# Reading the interface between a minibinder and a TetR-type protein

The target, an HTH TetR-type domain-containing protein from Clostridium: MSVEFKEAAITLFSKKGYSGTSVRDITRSLGITPAALYAHFGSKEELFLKVFTEGWDEILKEVKDIIISSEGKSYKDILHDIYRHYVTAYIKDKQRTIFLLRSVMFPPDELREKVLNIFQKSSSEFNVHIKEIFRGCIEGGIIKDFPIQEHEDIFYKFVDCFLFQITVTNKIITMDEIEKHWMFYWTLIENKH

The starting design, a 63-residue minibinder: SRFFELLRLLFRIAKEDPDVIEYAADKILEYVKKNPDSNDPKVILLKLMAQTLYDIAEFRRKQ

The predicted pose of the binder on its target:
Amino acid sequence: MSVEFKEAAITLFSKKGYSGTSVRDITRSLGITPAALYAHFGSKEELFLKVFTEGWDEILKEVKDIIISSEGKSYKDILHDIYRHYVTAYIKDKQRTIFLLRSVMFPPDELREKVLNIFQKSSSEFNVHIKEIFRGCIEGGIIKDFPIQEHEDIFYKFVDCFLFQITVTNKIITMDEIEKHWMFYWTLIENKH
Amino acid sequence: SRFFELLRLLFRIAKEDPDVIEYAADKILEYVKKNPDSNDPKVILLKLMAQTLYDIAEFRRKQ
Repeated sequence: MSVEFKEAAITLFSKKGYSGTSVRDITRSLGITPAALYAHFGSKEELFLKVFTEGWDEILKEVKDIIISSEGKSYKDILHDIYRHYVTAYIKDKQRTIFLLRSVMFPPDELREKVLNIFQKSSSEFNVHIKEIFRGCIEGGIIKDFPIQEHEDIFYKFVDCFLFQITVTNKIITMDEIEKHWMFYWTLIENKH
Repeated sequence: SRFFELLRLLFRIAKEDPDVIEYAADKILEYVKKNPDSNDPKVILLKLMAQTLYDIAEFRRKQ
């Protein structure tokens, strides 16, 4: 029951946005009453914030699993795996990723502060892991020696720009294109011979 | 905040026709050529932005 509410909400919020989705839209898609939804979540706002929070926390858990299973991999290969995971996860579940990206890029006016605070809180553990990877790459001399925060910013923007490109073109992305974009990014940040 | 400012700018430019998109990318690269420090994080970000715009324009021209 609760999973069905969340899935319906993600589908509608990704297609119509928060303000364009009514409680009736959600409950009608499930064949239930508005009272049933209110009994589980209290409000449209509460449902939105819950699916938003859980969506980011799920992505971060998946990345944490990649890092935990990375014994013996170089820092470059771990970062490459994280990038590849982000892109392939997007392709696999476009509705969830569109919902999450749209909500962060264009938060509902009435929810802006709450959405941005949740995003920052959810991403804080992820940022610790990414920071450690970049510290290792810098200490190993394999990437350009500028502040870790700039490396993080470049990496996040690299990933988000590529996901943005896929979204606005609606093109089918091949594994070759995923690797080509990785090589473009890596060439920009690596130390030259 | 700077993170979403770049994406919002890309979104506005990406709505344009391919010729306008490429013109914007060309202007970014003209600026990059005048400021050739490949170790500057800002130059790296501009190169990423320009490449994203070129890829979008190229795809739309082929459709």

The site is mostly helical. The binder's N-terminal loop and helix 1 lie against the target's Met105, Phe106 and Phe164, beside the charged Lys157 and Asp160. Helix 3 runs from the target's Phe146 past Phe158, Phe184 and Leu188 to Gln165 and Lys171. Below, residues numbered above 100 are the target's, and those up to 63 are the binder's.

All structures and outcomes here are computed predictions, plausible but untested by experiment. Each design is made from the current lead, the best so far, and compared with it.

## The middle of helix 3 and the N-terminal loop

With p.Thr52Val, computed binding goes down. Thr52, in helix 3, touches the target's Cys161; valine keeps that contact and adds Gln165. The swap replaces a hydroxyl with a methyl at nearly constant size, and the contacts do not explain the loss. The starting design remains the lead.

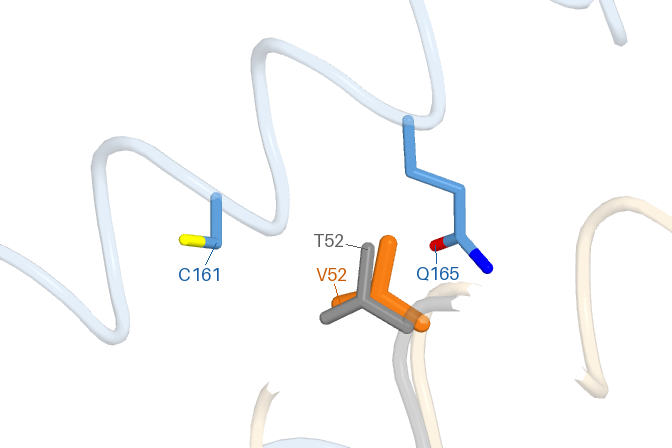
The p.Thr52Val swap beside Cys161 and Gln165, with the old side chain in gray, the new one in orange and target residues in blue. Each close-up shows one of several predicted models, with close polar atoms joined by dashes; a bond that most other predictions lack is treated as absent in the text.

The pair p.Phe3Asp + p.Gln51His outperforms the lead in silico by a wide margin. In the loop, Phe3 rests against the target's Tyr156, Lys157 and Asp160. Asp3 instead forms a salt bridge with Lys157, despite the like charge of Asp153 nearby, while the binder's Arg2 gains Tyr156 and pairs with Asp160. In helix 3, His51 meets Phe184 as glutamine did. Charge pairing plausibly suits this patch better than a ring does, though neither swap is tested alone. Both are carried forward in the new lead.

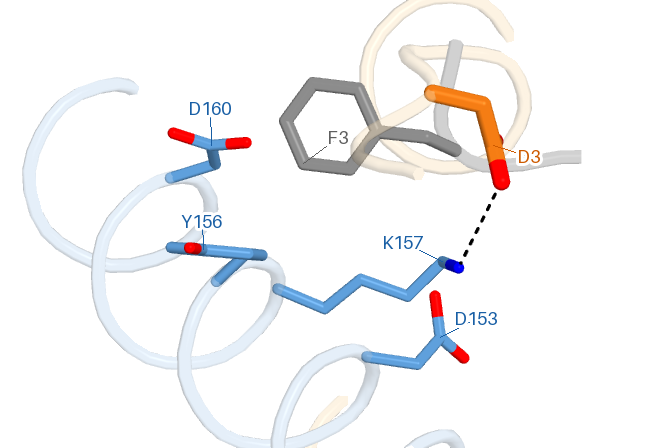
The p.Phe3Asp swap among the target's Asp153, Tyr156, Lys157 and Asp160.

For p.Phe4Arg + p.Ile44Val + p.Asp55Tyr + p.Ile56Met, predicted affinity falls sharply. The loop's Phe4 covers the target's nonpolar Val104, Met105 and Phe119. Arginine keeps only Met105 and pairs with Asp160, which loses its bridge to Arg2. In helix 3, Val44 and Tyr55 keep their predecessors' partners, but Met56 gives up Phe164 and Val168 and only grazes Gln165. Lost hydrophobic packing at positions 4 and 56 is a likely cause, and the lead is unchanged.

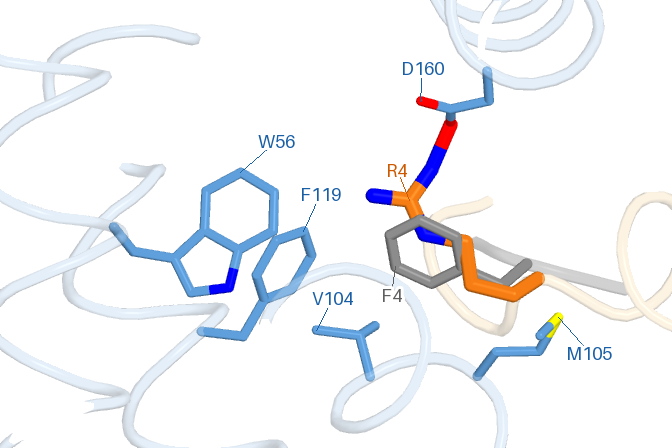
The p.Phe4Arg swap with the target's Val104, Met105, Phe119 and Asp160.

## Both helices around Cys161 and Phe164

The modelled interface deteriorates badly with p.Leu7Lys + p.Ile56Leu. Leu7, in helix 1, spans the target's Met105, Asp160 and Phe164. Lysine forms a salt bridge to Asp160 but leaves Phe164, and the Asp3 bridge to Lys157 disappears. Leu56 also leaves Phe164, merely brushing Val168 and Thr169. A new ion pair apparently cannot repay these losses, so neither swap is kept.

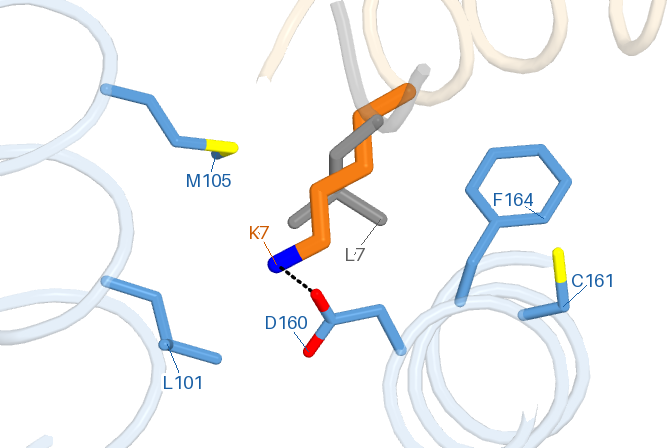
The p.Leu7Lys swap near the target's Met105, Asp160, Cys161 and Phe164.

The combination p.Lys47His + p.Thr52Asn is predicted to be tolerated, with no clear change. In helix 3, His47 retains lysine's contact with the target's Leu188 and adds Phe184, while Asn52 stays against Cys161. Elsewhere, small gains in packing accompany the loss of Ile56's contact with Phe164. Both positions seem to accept another polar side chain, but the lead stays.

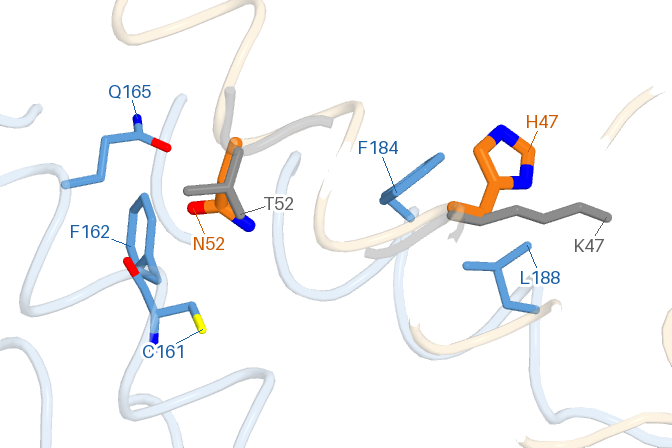
The p.Thr52Asn and p.Lys47His swaps near the target's Cys161, Gln165, Phe184 and Leu188.

Computed binding drops steeply with p.Phe4Met + p.Leu10Tyr + p.Phe11Leu + p.Asp55Glu. The complex cannot be modelled reliably, so the new contacts are unknown. In the lead, Phe4 covers the target's Val104, Met105 and Phe119; in helix 1, Leu10 touches Cys161 and Phe164, and Phe11 touches Phe106 and Phe164; Asp55 lies against Gln165. Reshaping so much of the nonpolar face at once may spoil the fit. The design is set aside.

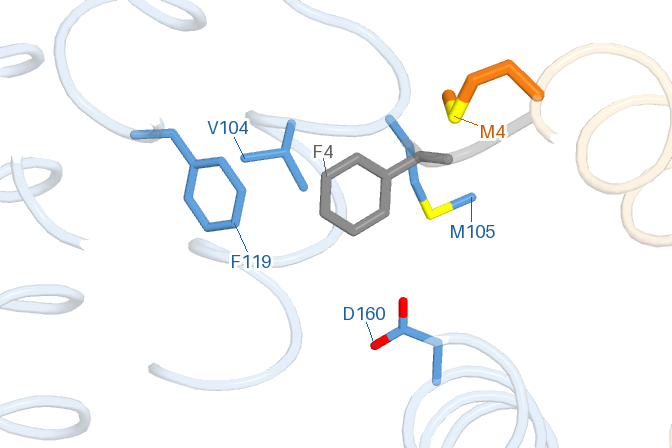
The p.Phe4Met swap, with the variant laid onto the earlier design's pose, near the target's Val104, Met105 and Phe119.

## Helix 3 and its aromatic neighbours

The design p.Leu48Tyr + p.Phe59Ile underperforms heavily in silico. Leu48 sits among the target's Phe158, Phe184 and Leu188. Tyrosine loses Leu188 and reaches Cys161 and His181, while Ile59, farther along helix 3, keeps Thr169 but loses Lys171. The whole binder shifts, breaking the Asp3 salt bridge and the hydrogen bond between Ser38's backbone and the target's Lys144. The ring may be too bulky for this pocket, and the lead holds.

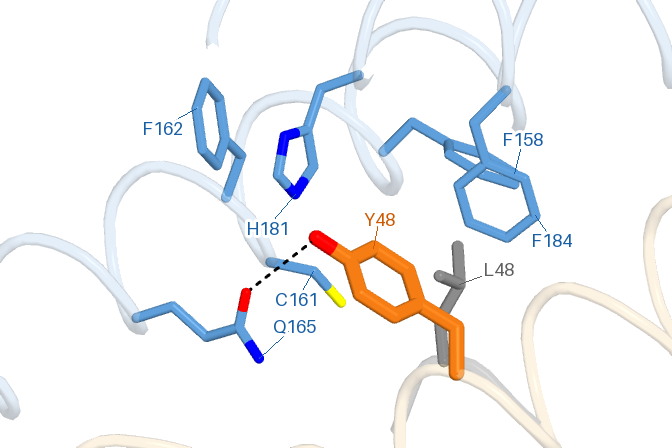
The p.Leu48Tyr swap, with the old binder laid onto the new pose, among the target's Phe158, Cys161, His181 and Phe184.

With p.Phe11Val + p.Leu45Met + p.Ile56Val + p.Phe59Thr, predicted affinity is essentially unchanged. Val11 keeps the target's Phe164 but no longer reaches Phe106. In helix 3, Met45 adds Asp153 and Ile154 to leucine's contact with Lys157, Val56 trades Phe164 for Thr169, and Thr59 still meets Thr169 and Lys171. Gains may offset losses, but rings appear dispensable at positions 11 and 59. Valine also preserves the beta-branching of Ile56, which methionine and leucine lack. Nothing is carried forward.

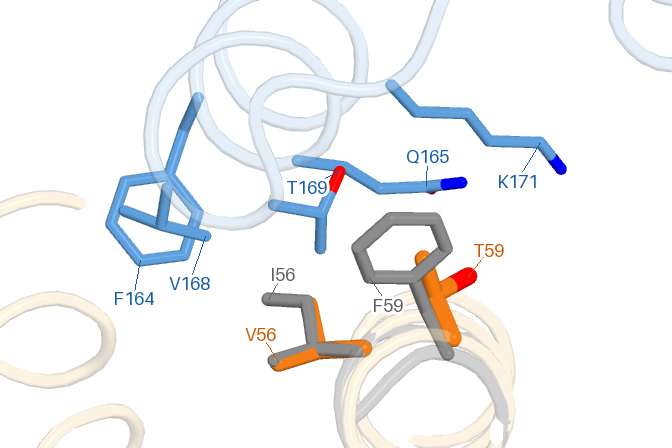
The p.Ile56Val and p.Phe59Thr swaps along the target's Phe164, Gln165, Val168, Thr169 and Lys171.

On its own, p.Leu48Phe is predicted to be severely damaging. Phenylalanine keeps all of leucine's partners and adds the target's Ile154 and Tyr185, yet the binder's Thr52 comes away from Cys161. As with tyrosine, the ring probably takes up too much room for helix 3 to seat well. Touching more residues need not mean fitting better, and Leu48 stays.

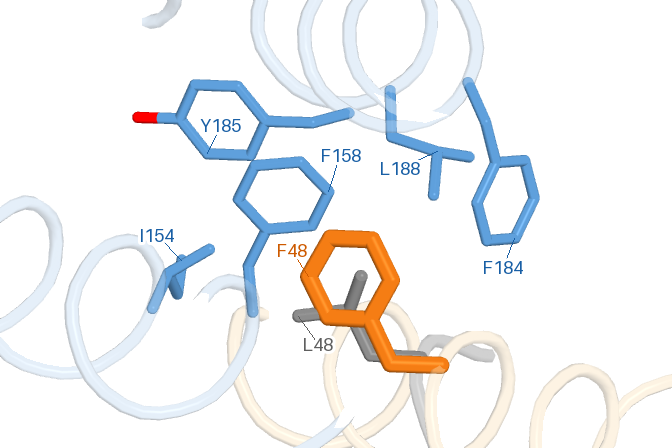
The p.Leu48Phe swap among the target's Ile154, Phe158, Phe184, Tyr185 and Leu188.

## Along the two helical faces

For p.Arg8Ile + p.Ile44Met + p.His51Val + p.Ile56Lys, the modelled interface deteriorates greatly. No dependable binding arrangement emerges, leaving only the old contacts to reason from. Arg8, in helix 1, hydrogen-bonds to the backbone of the target's Met105, which an isoleucine side chain cannot do. Ile44 lies against Phe146, Ile154 and Leu188, and His51 against Phe184. Lysine at 56 would bring a charge toward the nonpolar Phe164 and Val168. Any of these could contribute, and the lead is retained.

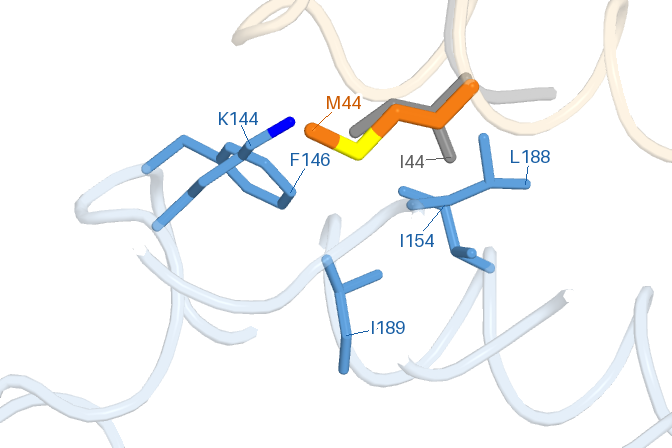
The p.Ile44Met swap, with the variant laid onto the earlier design's pose, near the target's Phe146, Ile154 and Leu188.

Computed binding holds about level with p.Phe11Tyr + p.Ala14Val + p.Thr52Val + p.Asp55Ser. In helix 1, Tyr11 keeps the target's Phe106 and Phe164, and Val14 adds Val168 to alanine's contact with Phe164. Val52 and Ser55 remain against Cys161 and Gln165, respectively. Valine at 52 was unfavorable alone in the starting design, so its cost either depends on context or is offset here. The lead does not change.

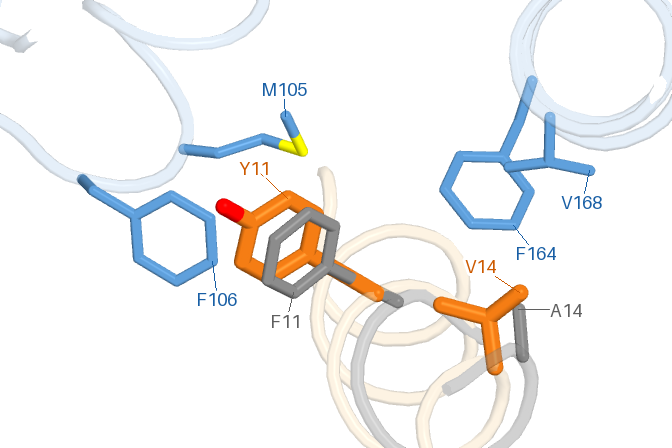
The p.Phe11Tyr and p.Ala14Val swaps beside the target's Phe106, Phe164 and Val168.

The pair p.Asp3Tyr + p.Leu7Tyr underperforms in silico. Both tyrosines hydrogen-bond to the target's Asp160, but Arg2 loses its salt bridge there, and the bridge from position 3 to Lys157 is gone. Tyr7 keeps Met105 and, like lysine before it, loses Phe164. The new hydrogen bonds seem a poor exchange for ion pairs and nonpolar packing, so Asp3 and Leu7 remain.

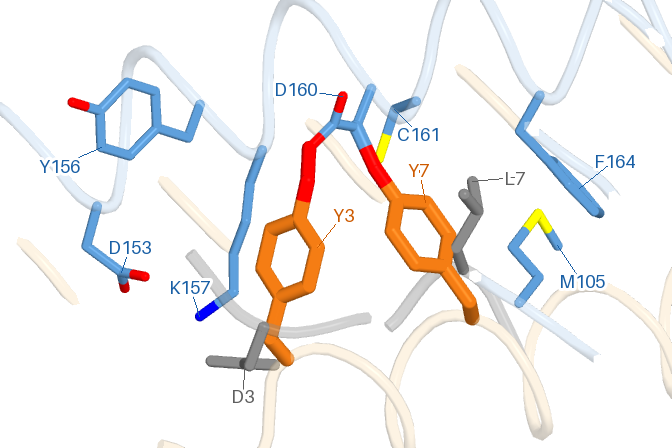
The p.Leu7Tyr and p.Asp3Tyr swaps around the target's Met105, Lys157, Asp160 and Phe164.

The single swap p.Leu48Ile is predicted to be advantageous. Isoleucine keeps the target's Phe158, Phe184 and Leu188 and adds Cys161, while the binder's Ile56 picks up Thr169. Moving the branch point without adding volume probably fills the pocket more neatly, with none of the crowding inferred for the rings. This becomes the current lead.

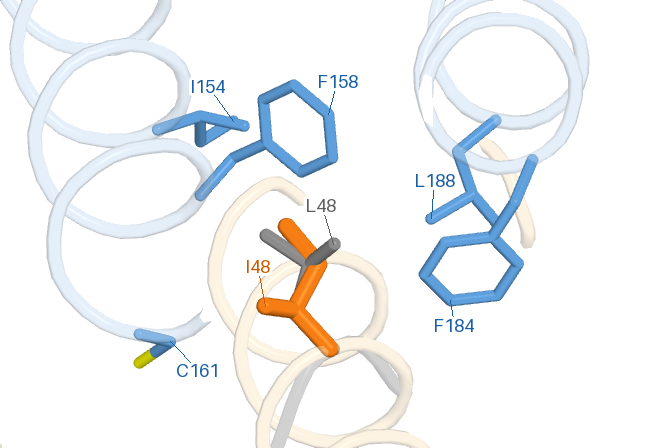
The p.Leu48Ile swap among the target's Phe158, Cys161, Phe184 and Leu188.

## The edges of the interface

With p.Arg8Tyr + p.Phe11Met + p.Asp55Asn + p.Phe59Glu, predicted affinity rises. Tyr8 preserves arginine's hydrogen bond to the backbone of the target's Met105 and its contact with Phe106, and also lies against Met105. Met11 still spans Phe106 and Phe164, and Asn55 hydrogen-bonds to Gln165 as aspartate did. Glu59 keeps phenylalanine's neighbours, Thr169 and Lys171, and adds a salt bridge to the latter. That bridge and the extra packing are plausible contributors, though no swap is isolated. All four pass into the new lead.

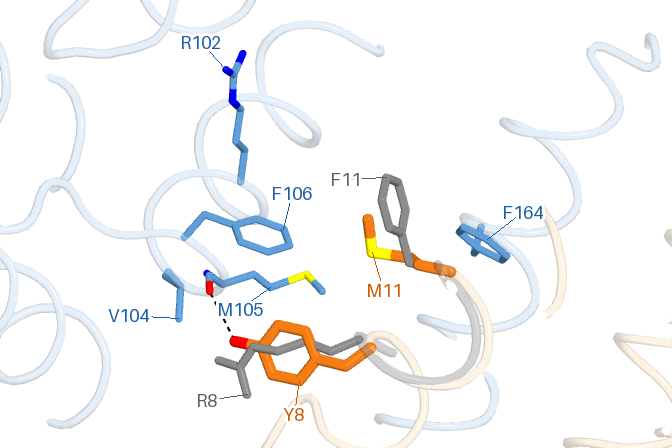
The p.Phe11Met and p.Arg8Tyr swaps near the target's Met105, Phe106 and Phe164.

Computed binding goes down with p.Tyr8Ile + p.Met11Ala + p.Pro41His + p.Lys47Ala. Ile8 still touches the target's Met105 and Phe106 but lacks the hydrogen bond, and Ala11 reaches only Phe164. In helix 3, His41 adds Ile154 to proline's Phe146 and Glu150, while Ala47 makes only glancing contact with Phe184 and Leu188. The missing bond and shorter side chains may account for the decline. These swaps are dropped.

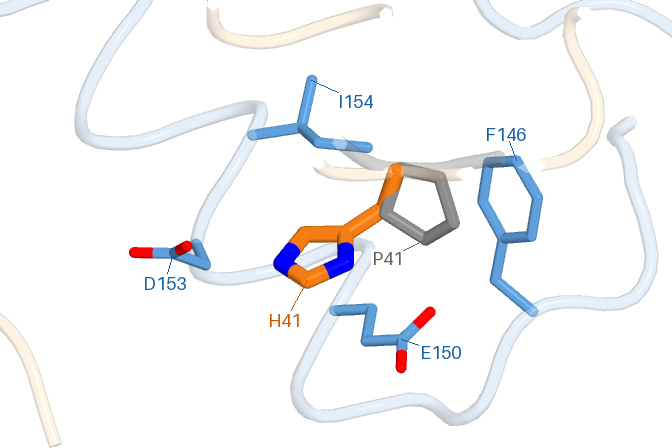
The p.Pro41His swap beside the target's Phe146, Glu150, Asp153 and Ile154.

## What the target wants from a binder

The best design overall carries p.Phe3Asp + p.Arg8Tyr + p.Phe11Met + p.Leu48Ile + p.Gln51His + p.Asp55Asn + p.Phe59Glu. It far outperforms the starting design in silico, and its interface is modelled with confidence.

Its sequence: SRDFELLYLLMRIAKEDPDVIEYAADKILEYVKKNPDSNDPKVILLKIMAHTLYNIAEERRKQ

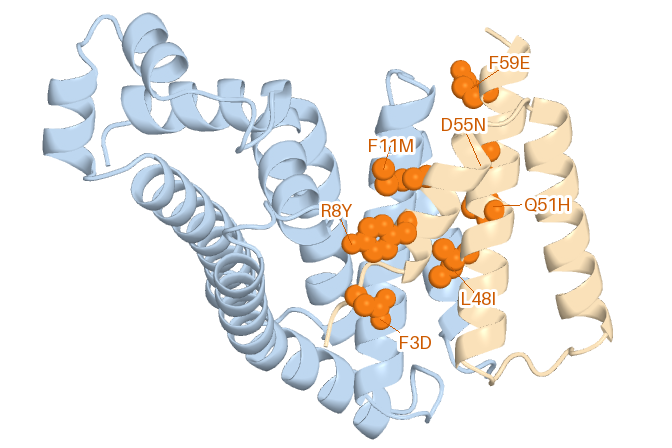
The whole final complex, with the target in pale blue, the binder in pale orange and side chains that differ from the start as orange spheres.

The predictions favor a closely fitted nonpolar core. The clearest evidence is at binder position 48, where isoleucine suits the pocket formed by the target's Phe158, Cys161, Phe184 and Leu188. Combined swaps more tentatively support Phe4 against Val104, Met105 and Phe119, Leu7 between Met105 and Phe164, and a beta-branched residue at 56 beside Val168. Leu10 and Ile44 complete this face, while position 11 accepts varied hydrophobic side chains.

Around the core, the predictions favor polar partners matched to the target: Arg2 for Asp160, Asp3 for Lys157, Glu59 for Lys171, a hydrogen-bond donor at 8 for the Met105 backbone, and a small polar residue at 55 for Gln165. They argue against aromatic rings at 48, positive charges at 4, 7 or 56, and new contacts made at the expense of the loop's salt bridges.